# Reading a minibinder interface: a bacterial nucleotidyl transferase domain

The starting design is a 63-residue minibinder whose three helices rest against a bacterial protein containing a polymerase nucleotidyl transferase domain. All structures and binding outcomes here are in silico predictions, not measurements.

Target sequence: MEQKEILEGLRVYKKRFSKQYGILDIGVFGSVARGDYDNESDVDIVVRLQKQDLFLLAGLKYDLEETFHRSIDIVAYRDTMNPFLKKRIDREAVYV

Starting binder: MEVDEEKIKAYLKKFKESGKLDKALELVIEMFNKYIDYEDEEEQKTYSEEIELFFKYFKKELQ

Here is the predicted structure of the unmutated complex.
Amino acid sequence: MEQKEILEGLRVYKKRFSKQYGILDIGVFGSVARGDYDNESDVDIVVRLQKQDLFLLAGLKYDLEETFHRSIDIVAYRDTMNPFLKKRIDREAVYV
Amino acid sequence: MEVDEEKIKAYLKKFKESGKLDKALELVIEMFNKYIDYEDEEEQKTYSEEIELFFKYFKKELQ
Repeated sequence: MEQKEILEGLRVYKKRFSKQYGILDIGVFGSVARGDYDNESDVDIVVRLQKQDLFLLAGLKYDLEETFHRSIDIVAYRDTMNPFLKKRIDREAVYV
Repeated sequence: MEVDEEKIKAYLKKFKESGKLDKALELVIEMFNKYIDYEDEEEQKTYSEEIELFFKYFKKELQ
């Protein structure tokens, strides 16, 4: 599965569910974003939500794993998040 | 910052309809562990209350 297919799938998901789930932004980071594709790695997804919500994050991870048939590592973007991860996402993320 | 019980019920319904209540539990615990240590005290309390209510409703779905 190529970066282009992952981004298109996220775009479709965002369009369908962003209002219902309060998704402000969704994108990829890590190896998929950099083009260092590795079939063994998780797909790193970053999401910005109107309200942080454990059940929403769990449901998103599930939905995206079902959509892509790949292991998903989902991260909520927040000002209070791990500063090294935040800097990495700010540098690398490709949003749809 | 009230806990919204309806989102918990909707979450459980989603996974029960697909026959995957065990997955629902795994995912919520994963997210809780990922975020509990990075939030402020008020958010930590909210997450703890949400987890307590989750287990209450989760147990009902098993019956």

All three binder helices gather around target Phe55. Helices 1 and 2 also cover target Ala58 and Tyr62, while helix 2 reaches across target Leu54 and Leu57 to the strand running from Asp73 to Ala76. Salt bridges border this largely nonpolar patch.

Each variant is made from the best design so far, called the template, and edits carry forward only when they improve on it. Edited positions always belong to the binder.

## 1. Positions 2, 11 and 54

The edits are glutamate 2 to methionine, tyrosine 11 to phenylalanine and phenylalanine 54 to tryptophan. Glu2 grazes target Lys51, both rings meet target Phe55, and Tyr11 also touches target Ala58.

The variant ranks worse. The replacements keep these contacts, although binder Lys20 leaves target Tyr62. The missing hydroxyl or the bulkier tryptophan could be responsible, but neither is isolated.

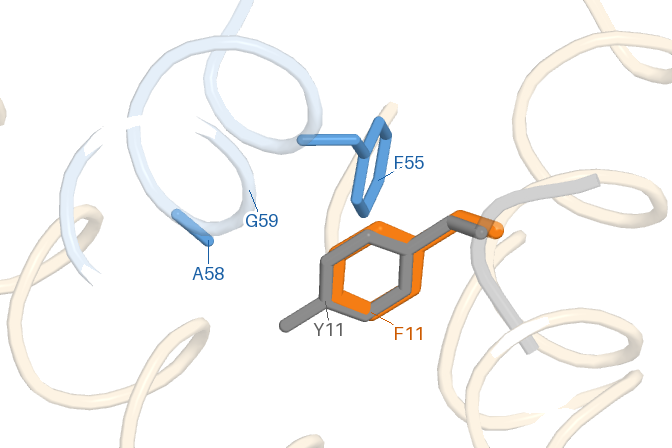
Tyrosine 11 (old side chain, gray) to phenylalanine (new, orange), with target Phe55, Ala58 and Gly59 in blue. Each close-up shows one of several predicted models, with close polar atoms joined by dashes; a bond that most other predictions lack is treated as absent in the text.

## 2. Position 35

Tyrosine 35 changes to isoleucine. The tyrosine lies against target Leu57, Ala76 and Arg78 and hydrogen-bonds to the Ala76 backbone.

The ranking is essentially unchanged. Ile35 contacts target Leu54 and Leu57, so nonpolar packing may offset the lost hydrogen bond.

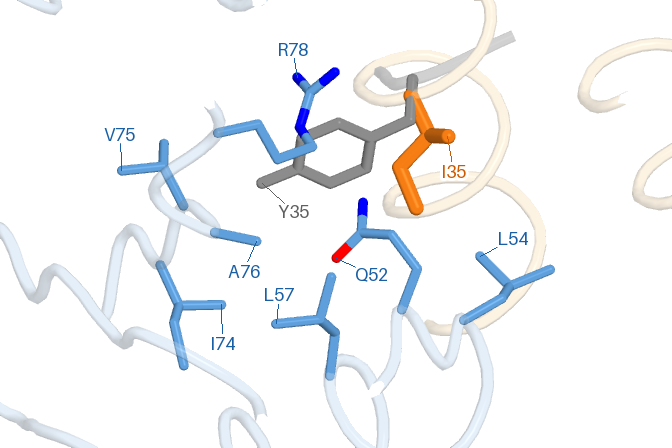
Tyrosine 35 to isoleucine, near target Leu54, Leu57, Ala76 and Arg78.

## 3. Position 11

Editing tyrosine 11 to methionine replaces a ring that rests on target Phe55 and Ala58.

In silico, this variant underperforms badly, and no reliable bound arrangement emerges. A flexible chain probably cannot substitute for the broad, rigid face of tyrosine here.

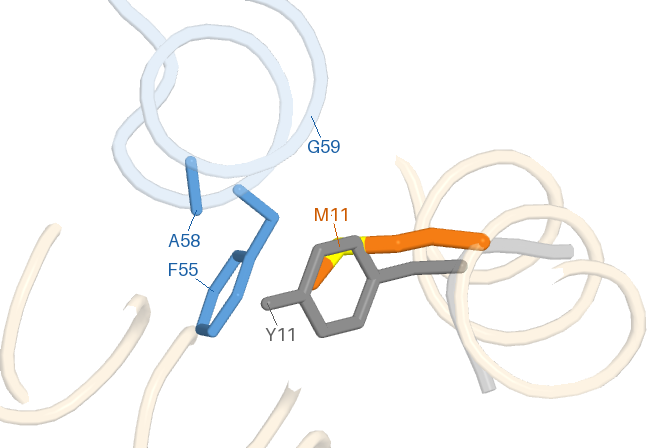
Tyrosine 11 to methionine, beside target Phe55, Ala58 and Gly59.

## 4. Positions 8, 18 and 39

This variant takes isoleucine 8 to histidine, serine 18 to arginine and glutamate 39 to arginine. Ile8 touches target Phe55, Ser18 brushes target Tyr62, and Glu39 pairs with target Arg78.

It ranks worse. His8 still meets target Phe55 and Arg18 leans on target Tyr62, but Arg39 has no steady partner, and binder Glu43 takes over the salt bridge. The charge reversal or a polar group in the nonpolar patch may be the cost.

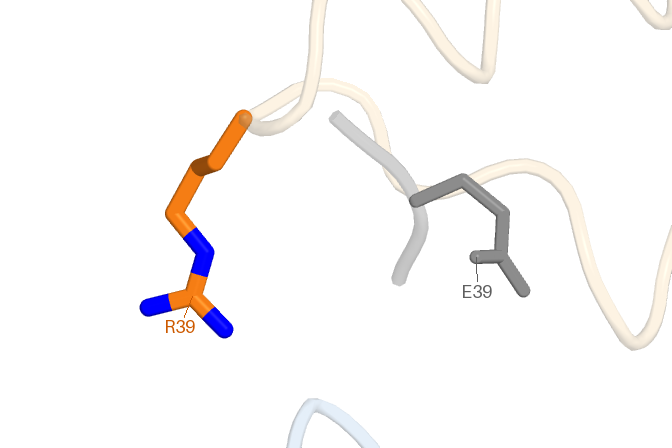
Glutamate 39 to arginine, with the old binder overlaid on the new pose and no target residue near enough to draw.

## 5. Position 35

The edit is tyrosine 35 to histidine, replacing the ring that touches target Leu57, Ala76 and Arg78 and hydrogen-bonds to the Ala76 backbone.

The variant outperforms the template in silico and takes its place. His35 keeps the Leu57 and Ala76 interactions, adds target Val75, and hydrogen-bonds through its own backbone to target Arg78. Binder Glu43 replaces Glu39 as that arginine's salt-bridge partner. A smaller polar ring seems to fit the strand more closely while still satisfying its backbone.

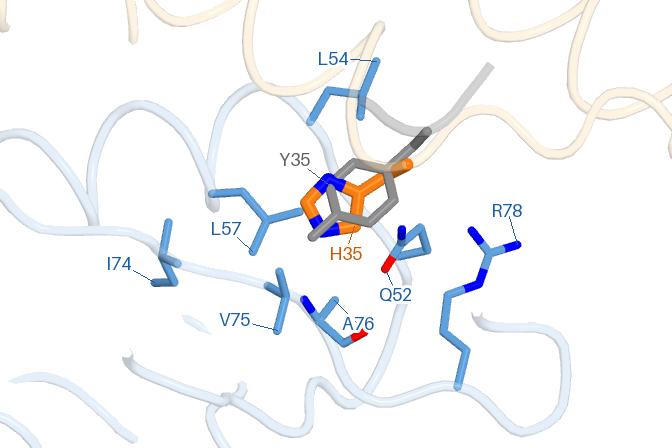
Tyrosine 35 to histidine, with target Leu57, Val75, Ala76 and Arg78.

## 6. Positions 28, 34 and 54

The edits are valine 28 to methionine, lysine 34 to valine and phenylalanine 54 to aspartate. Val28 and Phe54 touch target Phe55, while Lys34 bonds to target Asp73 and the Ile74 backbone.

The result ranks far worse and yields no dependable pose. Valine cannot make lysine's polar bonds, and aspartate is costly to bury, so several edits may contribute.

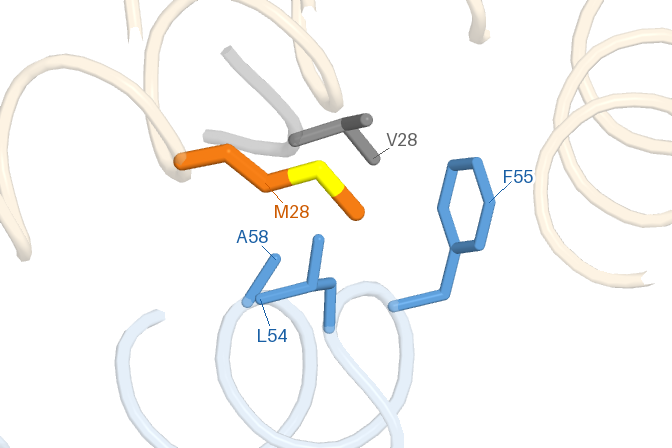
Valine 28 to methionine, near target Leu54, Phe55 and Ala58.

## 7. Positions 14, 30 and 50

Here lysine 14 goes to arginine, glutamate 30 to glutamine and glutamate 50 to leucine. Lys14 and Glu30 form salt bridges with target Asp63 and Lys61, respectively, and Glu50 lies against target Phe55.

This combination underperforms in silico. Arg14 preserves its bridge, but Gln30 and Leu50 only graze their partners. Losing the charge pair with target Lys61 is one plausible cause.

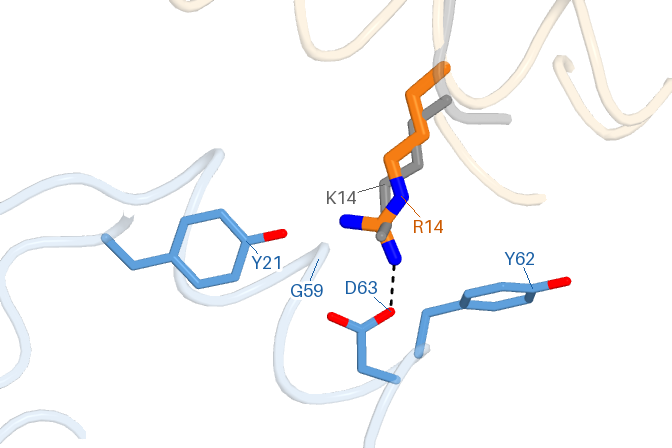
Lysine 14 to arginine, near target Tyr62 and Asp63.

## 8. Positions 11, 23 and 50

The edits are tyrosine 11 to valine, lysine 23 to leucine and glutamate 50 to isoleucine. Tyr11 covers target Phe55 and Ala58, Lys23 pairs with target Glu65, and Glu50 touches target Phe55.

The variant ranks far worse, and its placement is uncertain. Removal of the ring at position 11 is the leading suspect, given variant 3.

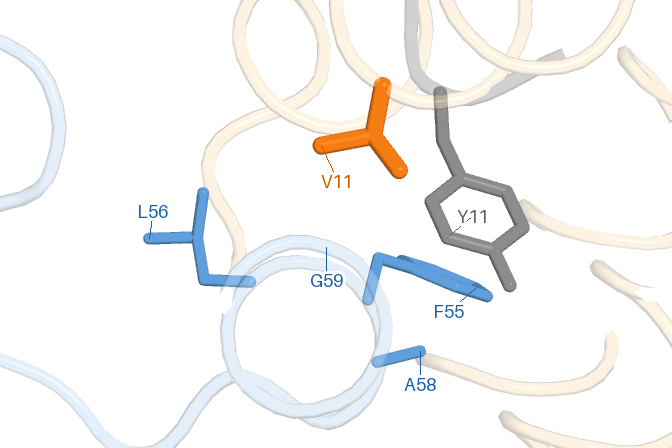
Tyrosine 11 to valine, with target Phe55, Leu56, Ala58 and Gly59.

## 9. Positions 14, 18 and 31

This variant combines lysine 14 to arginine, serine 18 to leucine and methionine 31 to glutamine. Lys14 pairs with target Asp63, Ser18 hydrogen-bonds to target Tyr62, and Met31 nestles among target Leu54, Leu57, Ala58 and Ile74.

It ranks about level with the template. Arg14 holds the bridge and Leu18 rests on target Tyr62, while Gln31 retains only target Leu57 and Ala58. Gains and losses may cancel.

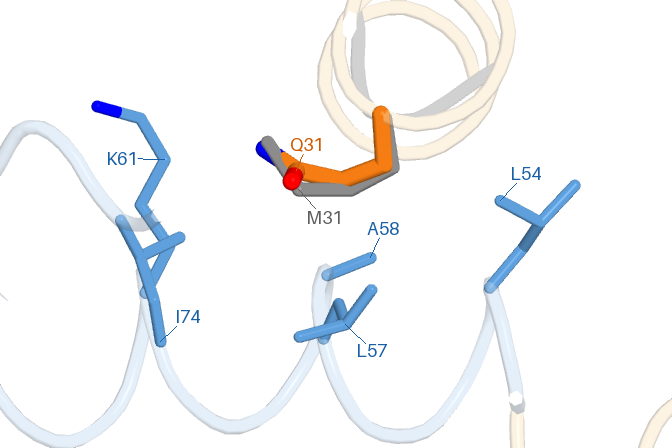
Methionine 31 to glutamine, among target Leu54, Leu57, Ala58 and Ile74.

## 10. Position 50

Glutamate 50, which lies against target Phe55, changes to isoleucine.

The ranking hardly moves. Ile50 keeps the contact, and binder Met1 settles against target Gln52, Asp53 and Leu54. The charge at position 50 appears dispensable, which points to the other edits in variant 8.

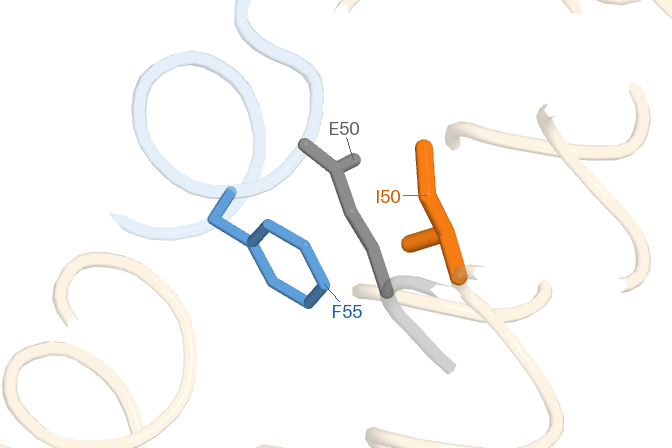
Glutamate 50 to isoleucine, beside target Phe55.

## 11. Position 31

Methionine 31 to glutamine now stands alone, replacing the side chain that spans target Leu54, Leu57, Ala58 and Ile74.

The variant ranks worse. Gln31 again loses target Leu54 and Ile74, suggesting that an amide suits this nonpolar hollow poorly. The companion edits in variant 9 probably compensate for it.

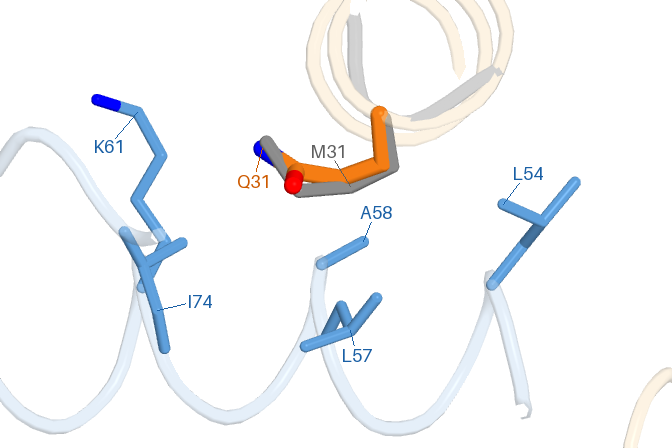
Methionine 31 to glutamine, with target Leu54, Leu57, Ala58, Lys61 and Ile74.

## 12. Positions 23, 47 and 50

The edits are lysine 23 to histidine, tyrosine 47 to leucine and glutamate 50 to tyrosine. The old residues meet target Glu65, Leu54 and Phe55, respectively.

The design underperforms by a wide margin in silico. His23 trades a salt bridge for contact with target Tyr62, while Leu47 and Tyr50 keep their partners. Binder Lys7 loses target Phe55 and binder Leu27 loses target Tyr62, so the combined edits may disturb how the helices sit.

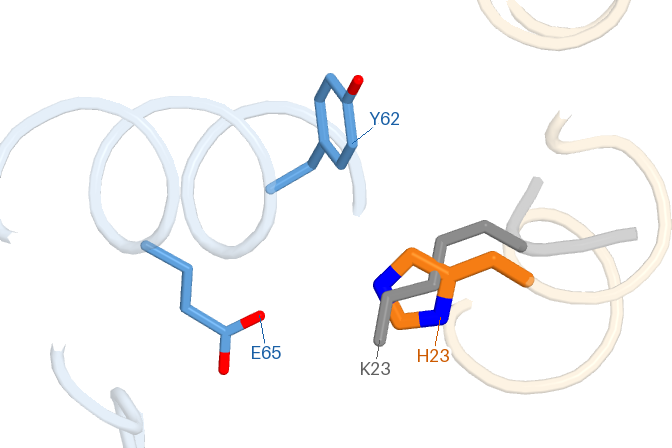
Lysine 23 to histidine, near target Tyr62 and Glu65.

## 13. Positions 7, 20 and 54

Lysine 7 changes to arginine, lysine 20 to isoleucine and phenylalanine 54 to leucine. Lys7 pairs with target Asp53 and, like Phe54, touches target Phe55. Lys20 rests on target Tyr62.

This set ranks far worse. Ile20 and binder Leu54 retain their contacts, and Arg7 keeps its bridge but leaves target Phe55. Binder Tyr11, Lys23 and Leu27 lose target Ala58, Glu65 and Tyr62, respectively, suggesting a broader shift that cannot be assigned to one edit.

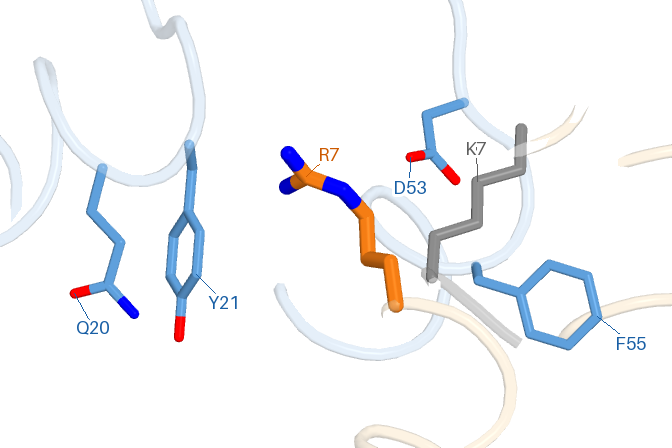
Lysine 7 to arginine, near target Asp53 and Phe55.

## 14. Positions 14, 54 and 58

The edits are lysine 14 to arginine, phenylalanine 54 to leucine and phenylalanine 58 to histidine. Lys14 pairs with target Asp63, Phe54 touches target Phe55, and Phe58 has no lasting target contact.

The variant ranks better, and all three edits enter the template. Arg14 and binder Leu54 keep the same partners and His58 gains none, so the contacts do not explain the improvement. Leucine at position 54 is evidently acceptable in this setting.

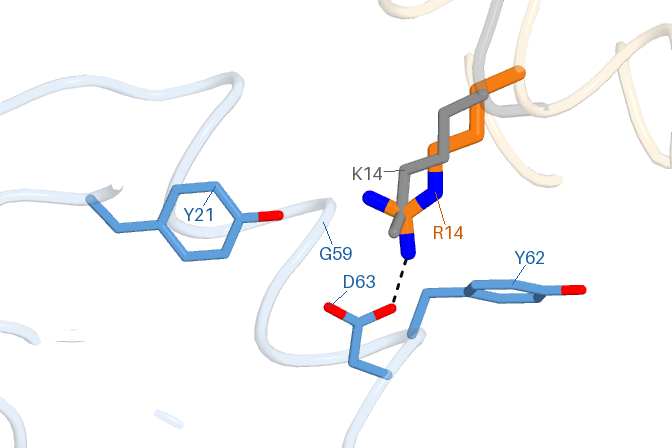
Lysine 14 to arginine, with target Tyr21, Gly59, Tyr62 and Asp63.

## 15. Positions 34, 50 and 54

This variant takes lysine 34 to arginine, glutamate 50 to tryptophan and leucine 54 to arginine. Lys34 bonds to target Asp73 and the Ile74 backbone, and the other two flank target Phe55.

In silico it underperforms sharply. Arg34 keeps the salt bridge and touches target Val75 but loses the backbone bond. Trp50 meets target Phe55, Arg54 has no steady contact, and binder Tyr47 leaves target Leu54. Both the lost packing and the lost hydrogen bond may matter.

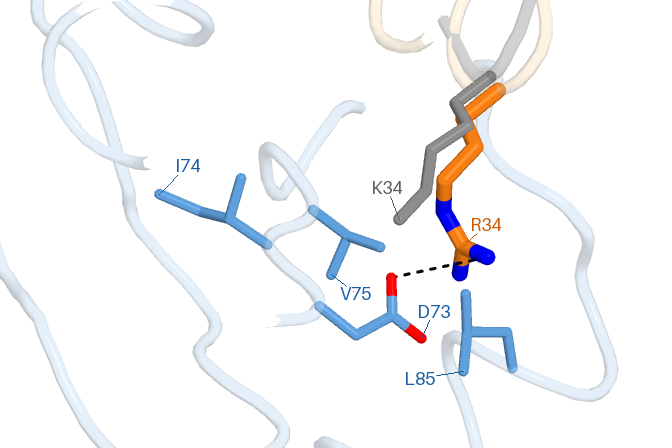
Lysine 34 to arginine, beside target Asp73, Ile74 and Val75.

## 16. Position 9

The edit is lysine 9 to arginine, at a site with no persistent target contact.

The two designs rank about equally. Arg9 also stays off the target, and conserving the charge there probably changes little.

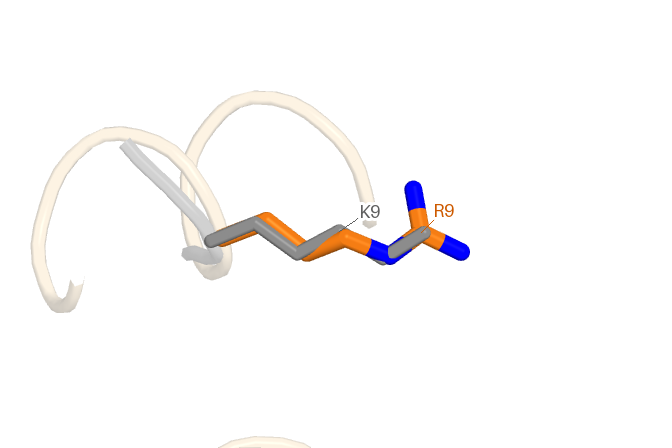
Lysine 9 to arginine, with no target residue close enough to show.

## 17. Positions 18, 25 and 36

The edits are serine 18 to leucine, leucine 25 to lysine and isoleucine 36 to valine. Ser18 brushes target Tyr62, and the others have no regular target partner.

The ranking holds roughly steady. Leu18 settles on target Tyr62, while Lys25 and Val36 remain uninvolved. Binder Tyr38 gains target Met81 and Asn82, but binder His35 loses its bond to target Arg78, perhaps an even trade.

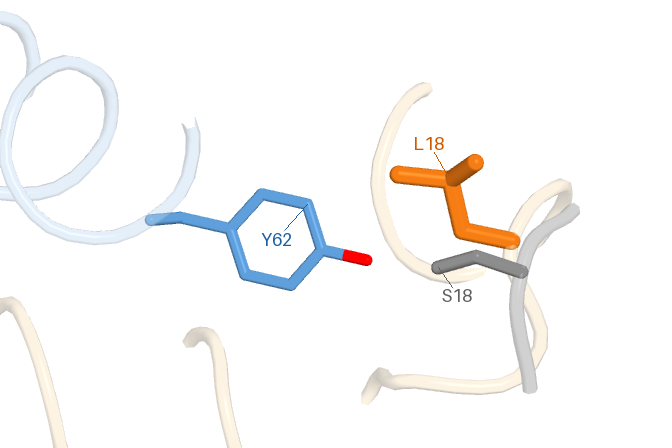
Serine 18 to leucine, beside target Tyr62.

## 18. Position 31

Methionine 31, seated among target Leu54, Leu57, Ala58 and Ile74, changes to leucine.

The variant ranks far worse. Leu31 reaches only target Leu57 and Ala58. Binder Glu30 also stops packing against target Lys61, and binder Lys34 loses its bond to the target backbone. Hydrophobicity alone seems insufficient: the hollow probably favors methionine's long, unbranched shape as well.

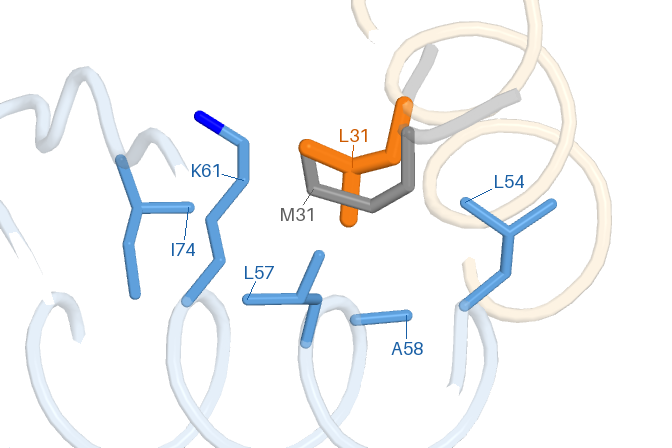
Methionine 31 to leucine, among target Leu54, Leu57, Ala58, Lys61 and Ile74.

## 19. Positions 14, 15 and 54

The edits are arginine 14 to lysine, phenylalanine 15 to isoleucine and leucine 54 to methionine. The old residues meet target Asp63, Tyr62 and Phe55, respectively.

This variant underperforms heavily in silico. All three partners are retained and new contacts appear elsewhere, leaving the drop unexplained. Loss of ring-to-ring packing with target Tyr62 is one possibility.

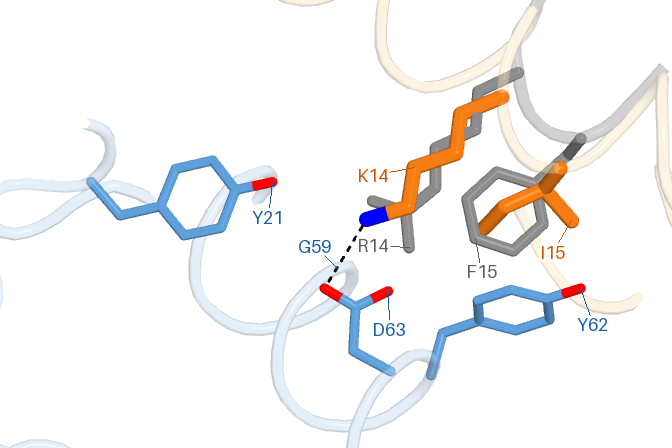
Arginine 14 to lysine and phenylalanine 15 to isoleucine, near target Tyr62 and Asp63.

## What this target wants from a binder

The best design is variant 14, which ranks far better than the start in silico. It carries His35 from variant 5, together with its own Arg14, Leu54 and His58.

Final binder: MEVDEEKIKAYLKRFKESGKLDKALELVIEMFNKHIDYEDEEEQKTYSEEIELLFKYHKKELQ

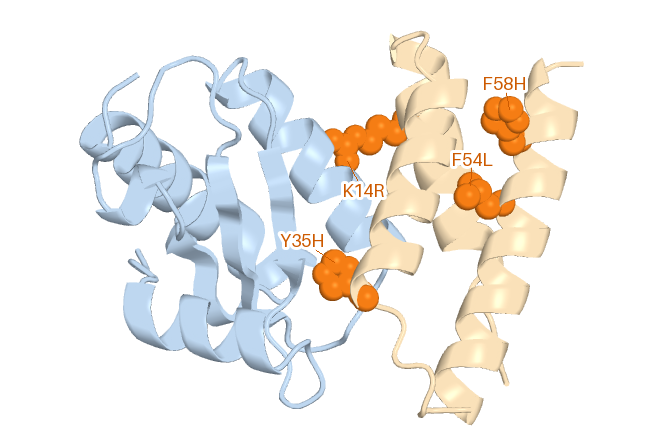
The final complex, with the target pale blue, the binder pale orange and side chains that differ from the start as orange spheres.

The predictions favor a closely fitted nonpolar center. Single edits give the clearest support to tyrosine at binder position 11, over target Phe55 and Ala58, and methionine at 31, reaching target Leu54 and Ile74. At binder position 35 they favor histidine, a compact ring that hydrogen-bonds to the target strand.

Evidence from combined edits is less certain. It favors keeping binder Lys7, Arg14, Glu30 and Lys34 opposite target Asp53, Asp63, Lys61 and Asp73, respectively, along with an aromatic ring at binder position 15 and a nonpolar residue such as leucine at 54. The binder tolerates arginine at 9 and isoleucine at 50 without predicted gain.

The predictions argue against removing the ring at binder position 11, putting leucine or glutamine at 31 and, more tentatively, placing a charge at 54. Above all, they favor side chains whose shape matches the site as well as their chemistry does.